The target was an RNA-binding protein from Bacillota, possibly a single domain of it: MESSLKIGQLVCSKRGRDRGRFYLVLEIINETFVYLVDGEKRRMENPKPKNVKHLKAYPMVAENLASQWEAGQYSGNSEIRRVIAEFKQTLLNQESETRG

The starting design was a 79-residue minibinder: QRERILRRLRAVERRIDELAEAGASERTLAELERLKRQVQRHRRSGDYSDEAAFAVHDLRMQFVRLIYRVEEEVARRAQ

The site centred on target strands carrying Leu26, Glu27, Ile29, Asn30, Phe33 and Tyr35. Target loops added Met44, Glu45, Pro47 and Tyr74, and helical segments added Glu70 and Asn77. The binder faced this mixture of nonpolar and acidic groups with its first and third helices. None of these binders was made or assayed, so all structures and binding effects are predictions.

The first design combined Arg15 to His, His57 to Trp and Arg65 to Val, and gave a loss in predicted affinity. In the starting binder, Arg15 had hydrogen-bonded to the backbone of target Gly72, while His57 had bonded to target Glu27 and rested against Tyr35 and Pro47. The variant could not be placed reliably, so no single swap could be blamed. The starting design remained the current lead.

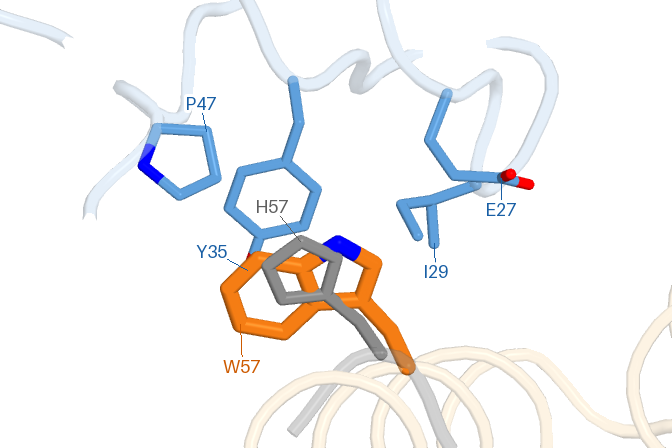
His57 to Trp near target Glu27, Tyr35 and Pro47, with the old side chain gray, the new one orange and target residues blue. Only one of the repeated predictions is pictured each time, with dashes for its possible hydrogen bonds; a bond that most other predictions lack is treated as absent in the text.

With Arg65 to His alone, predicted engagement of the target persisted about unchanged. This third-helix arginine had only grazed target Glu45, whereas histidine lay against it and hydrogen-bonded to its backbone. The added contacts brought no clear benefit, and the swap was not kept.

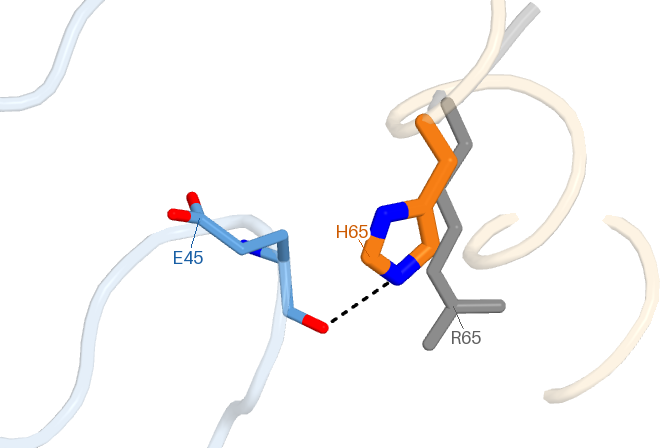
Arg65 to His beside target Glu45.

When Arg14 to Val and Val64 to Leu were made together, predicted binding went down. Binder Arg14 had made no lasting contact, while Val64 had rested on target Tyr74. The longer leucine may have crowded that spot, but the paired swaps and an uncertain pose left this a guess. Both were dropped.

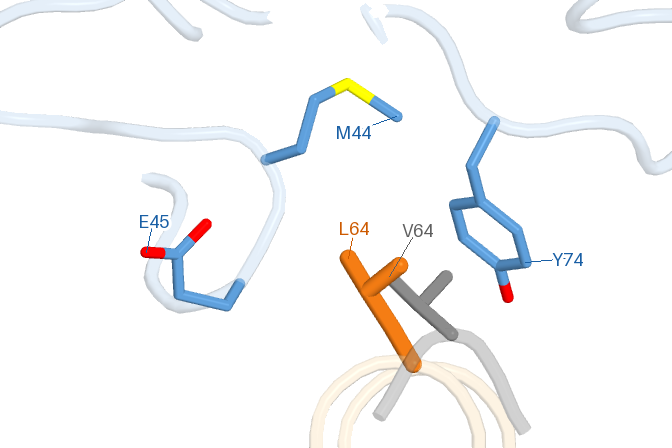
Val64 to Leu near target Met44, Glu45 and Tyr74.

The design carrying Gln1 to Met, Val12 to Met and Met61 to Val was predicted to be a far stronger binder. Binder position 1 still only brushed the target, position 12 had no steady partner, and Val61 in the third helix met target Pro47 as methionine had. Elsewhere, binder Arg8 gained a salt bridge to target Glu70 and binder Ala53 settled on target Ile29, although binder His57 lost hold of target Glu27. The compact valine may have let the helices seat differently, but its effect was not isolated. This became the current lead.

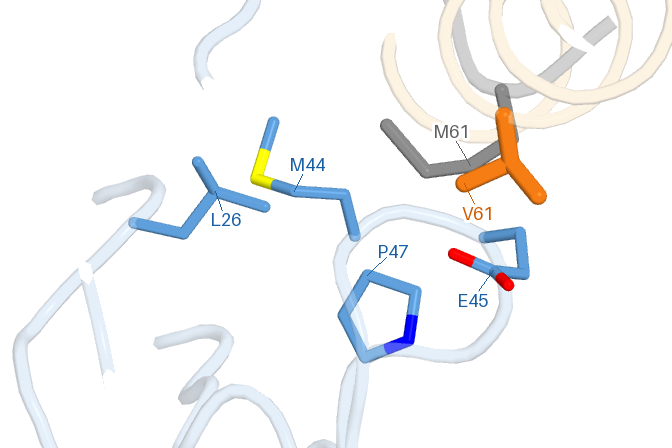
Met61 to Val among target Leu26, Met44, Glu45 and Pro47.

The modelled complex suggested that Asp50 to Asn loosened binding. At this third-helix position, both side chains hydrogen-bonded to target Asn30, but only aspartate also nestled against it. The carboxylate's charge or fit may have mattered beyond the bond itself, and Asp50 stayed.

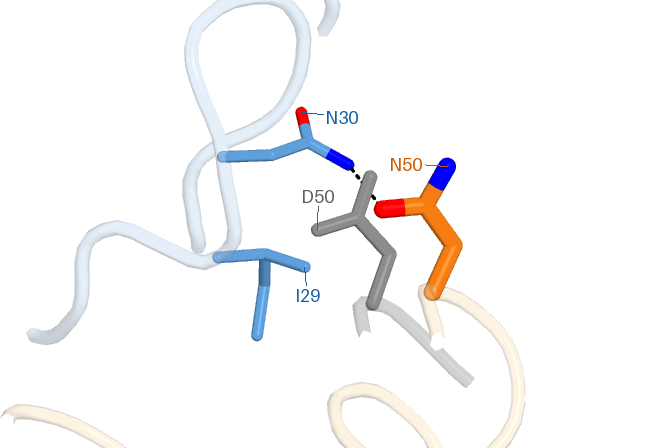
Asp50 to Asn beside target Ile29 and Asn30.

Together, Ala53 to Leu, Phe54 to Leu and Arg60 to Tyr were computed to be strongly affinity-reducing. In the current lead, Ala53 touched target Ile29, Phe54 covered target Ile29, Phe33 and Tyr35, and Arg60 paired with target Glu27 while lying along Leu26 and Tyr74. No dependable arrangement emerged for the variant, which was set aside. Losing both Phe54's ring and a salt bridge was a plausible cause.

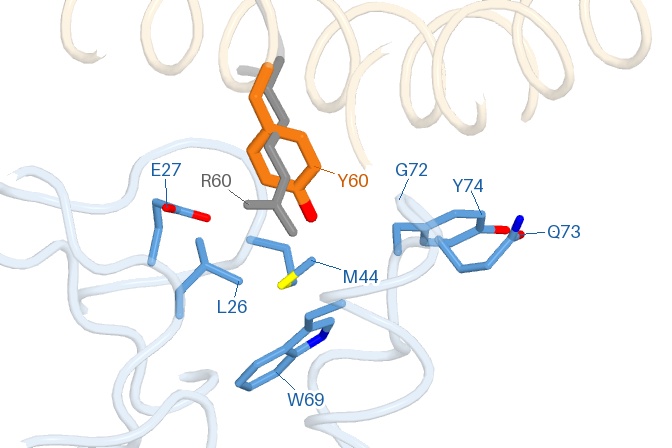
Arg60 to Tyr near target Leu26, Glu27 and Tyr74.

Arg15 to Thr with Arg60 to Gln gave a large loss in predicted affinity. Binder Arg15 had reached the backbone of target Gly72, a long way for threonine, and neutral glutamine could not reproduce Arg60's salt bridge to target Glu27. The complex was too uncertain to inspect, and neither swap was kept. Suspicion again fell on losing Arg60, though it had not been changed alone.

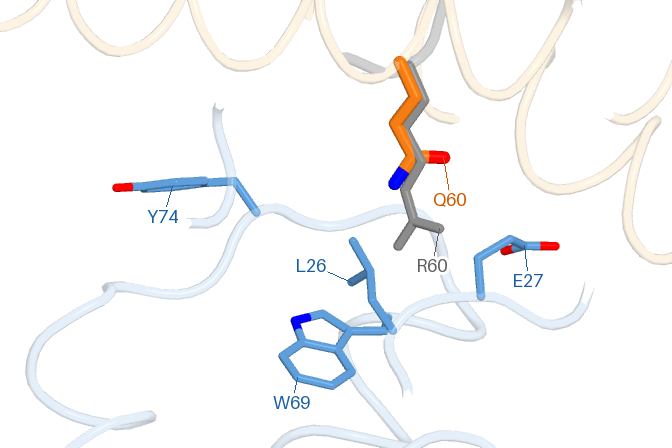
Arg60 to Gln near target Leu26, Glu27, Trp69 and Tyr74.

After Phe63 to Leu, modelled engagement of the target intensified. Both side chains leaned on target Tyr74 from the third helix, so the contacts did not explain the gain. Leucine may simply have fitted the ring more comfortably. This design became the current lead.

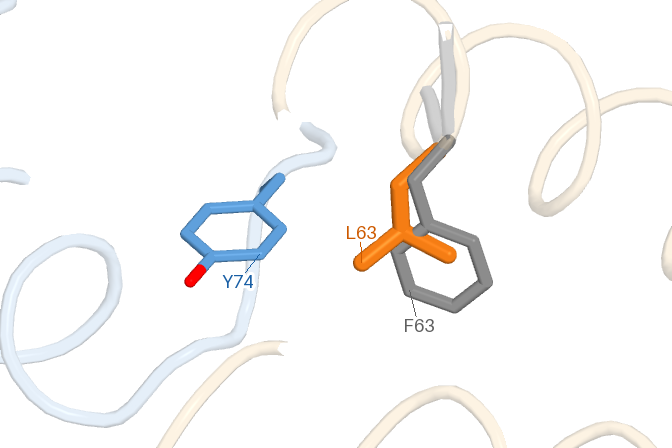
Phe63 to Leu beside target Tyr74.

When Asp50 to Gln and Ala53 to Lys were introduced, predicted binding went down sharply. Binder Asp50 had bonded to target Asn30, and the small Ala53 had sat against target Ile29. The variant found no trustworthy pose and was discarded. A long, charged lysine might have suited that nonpolar contact poorly, and the aspartate was lost as well.

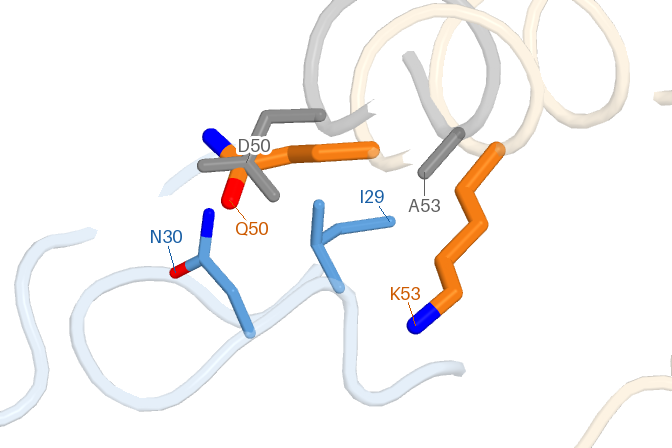
Asp50 to Gln and Ala53 to Lys beside target Ile29 and Asn30.

Built from the current lead, the Tyr68 to Trp design was predicted to be a far weaker binder. The third-helix tyrosine had contacted target Glu45 and Ser75 and hydrogen-bonded to target Asn77. Tryptophan kept only the Glu45 contact, suggesting that a larger ring without the hydroxyl matched this polar edge badly. Tyr68 was retained.

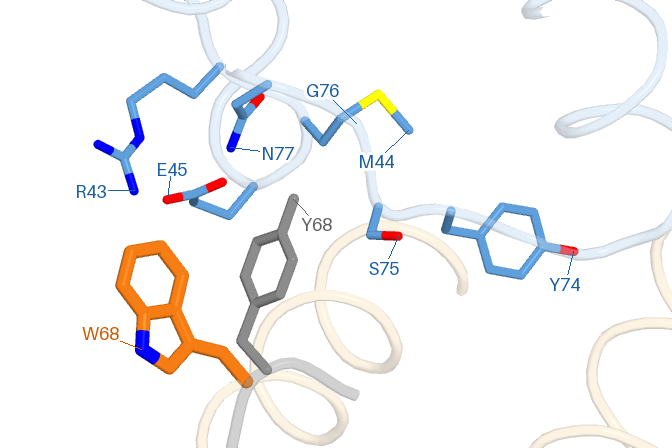
Tyr68 to Trp near target Glu45, Ser75 and Asn77.

Modelling suggested that Met1 to Ala with His57 to Val greatly tightened binding. At the binder's tip, alanine gave up methionine's contacts with target Ile29 and Asn30. In the third helix, His57 had lain against target Tyr35 and Pro47, whereas Val57 lay against target Glu27 and Tyr35. A compact nonpolar group may have fitted the strands better, although the swaps were not separated. Both passed into the current lead.

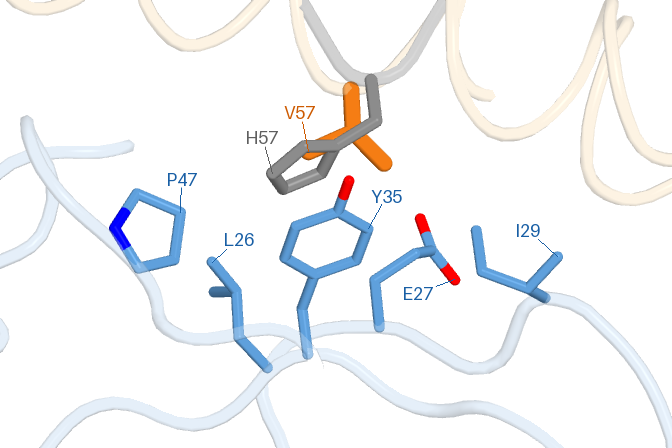
His57 to Val among target Glu27, Ile29, Tyr35 and Pro47.

Arg14 to Leu was computed to be affinity-reducing. The first-helix arginine had only skimmed target Ala71, and leucine made no stable contact. Meanwhile, binder Arg60 and Leu63 both lost their packing against target Tyr74. The cost may therefore have been indirect, through altered seating or less positive charge near an acidic site. Arg14 stayed.

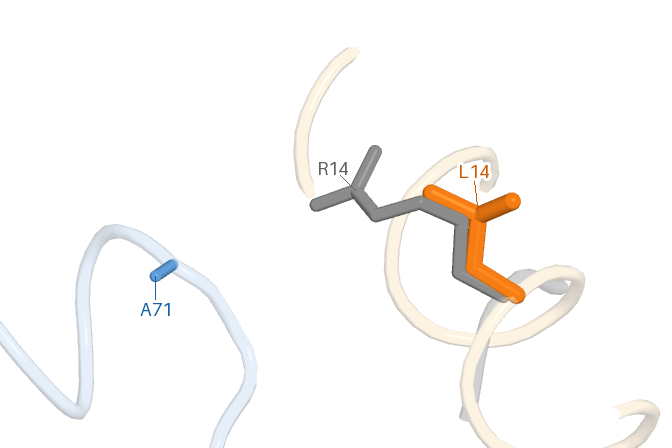
Arg14 to Leu near target Ala71.

Arg4 to Lys with Arg7 to Val, both in the first helix, gave a loss in predicted affinity. Lys4 preserved the salt bridge to target Glu27 and added a hydrogen bond to the backbone of target Ile28. Val7 touched target Ala71 but gave up arginine's salt bridge to target Glu70. That lost pairing was the likelier cause, though unproven, and neither swap was kept.

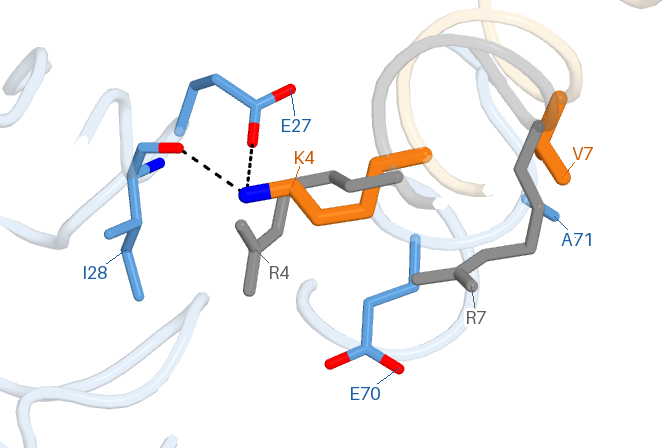
Arg4 to Lys and Arg7 to Val near target Glu27, Ile28, Glu70 and Ala71.

With Asp50 to Ser, predicted engagement waned. Like asparagine earlier, serine kept the hydrogen bond to target Asn30 but lost the close packing. Two neutral replacements thus pointed to a role for aspartate's charge or shape, and the current lead stood.

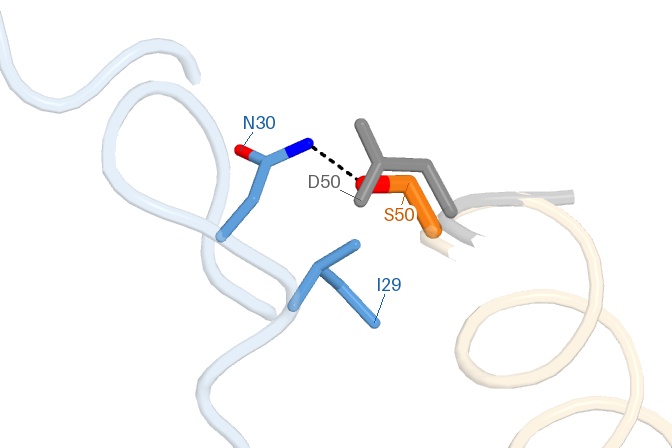
Asp50 to Ser beside target Ile29 and Asn30.

When Arg15 to Glu and Tyr68 to Phe were combined, expected binding went down steeply. Binder position 15 was marginal before and after, though its charge was now reversed. Phe68 still met target Glu45 but could not bond to target Asn77, and binder Leu63 slipped off target Tyr74. As with tryptophan, the missing hydroxyl may have mattered, but so may the new negative charge. The design was dropped.

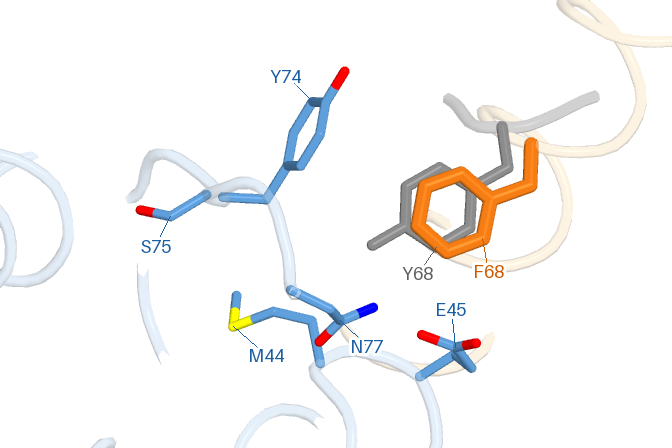
Tyr68 to Phe near target Glu45, Tyr74 and Asn77.

The Arg8 to Ser design was predicted to bind far more weakly than the current lead. From the first helix, Arg8 had formed salt bridges with target Glu27 and Glu70, whereas serine merely brushed target Gly72. A short, neutral side chain apparently could not replace that link between acidic groups, and Arg8 was retained.

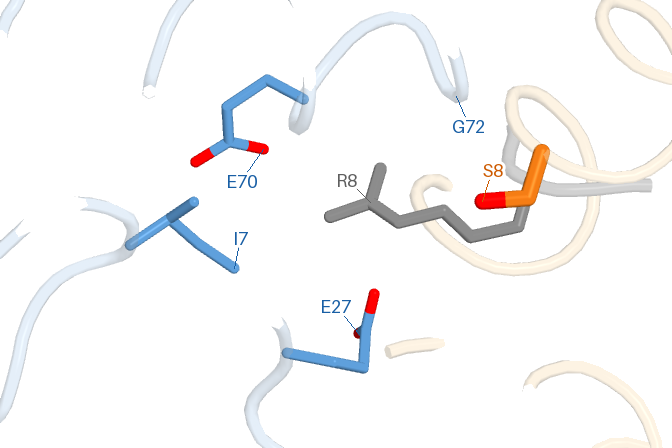
Arg8 to Ser near target Glu27, Glu70 and Gly72.

The best design overall was the one reached with Met1 to Ala and His57 to Val: ARERILRRLRAMERRIDELAEAGASERTLAELERLKRQVQRHRRSGDYSDEAAFAVVDLRVQLVRLIYRVEEEVARRAQ

Relative to the start, it carried Gln1 to Ala, Val12 to Met, His57 to Val, Met61 to Val and Phe63 to Leu. It was predicted to bind far better, through a confidently modelled interface in which Met12 now touched target Tyr74.

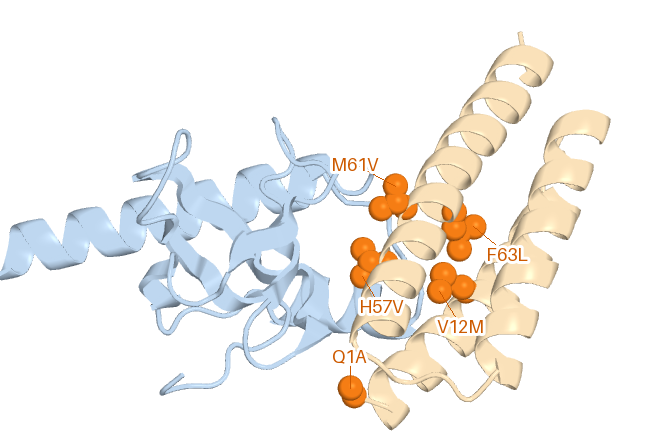
The whole final complex, with the target pale blue, the binder pale orange and side chains that differ from the start as orange spheres.

Against this target, the predictions favored long, positive binder side chains at positions 4, 7, 8 and 60, facing target Glu27 and Glu70, with the clearest evidence at Arg8. They also favored Asp50 opposite target Asn30 and Tyr68 opposite target Asn77. Between these polar anchors, the preferred binder face was largely nonpolar: small Ala53 and aromatic Phe54 over target Ile29, compact Val57 and Val61 against target Tyr35 and Pro47 respectively, and aliphatic Leu63, Val64 and Ile67 around target Tyr74. Much of that face was judged only through combined swaps, and Ile67 was never varied. The predictions argued against removing arginines from the binder's first helix or position 60, neutralizing Asp50 or exchanging Tyr68 for another aromatic, and, less certainly, against adding bulk at positions 53, 57 and 64.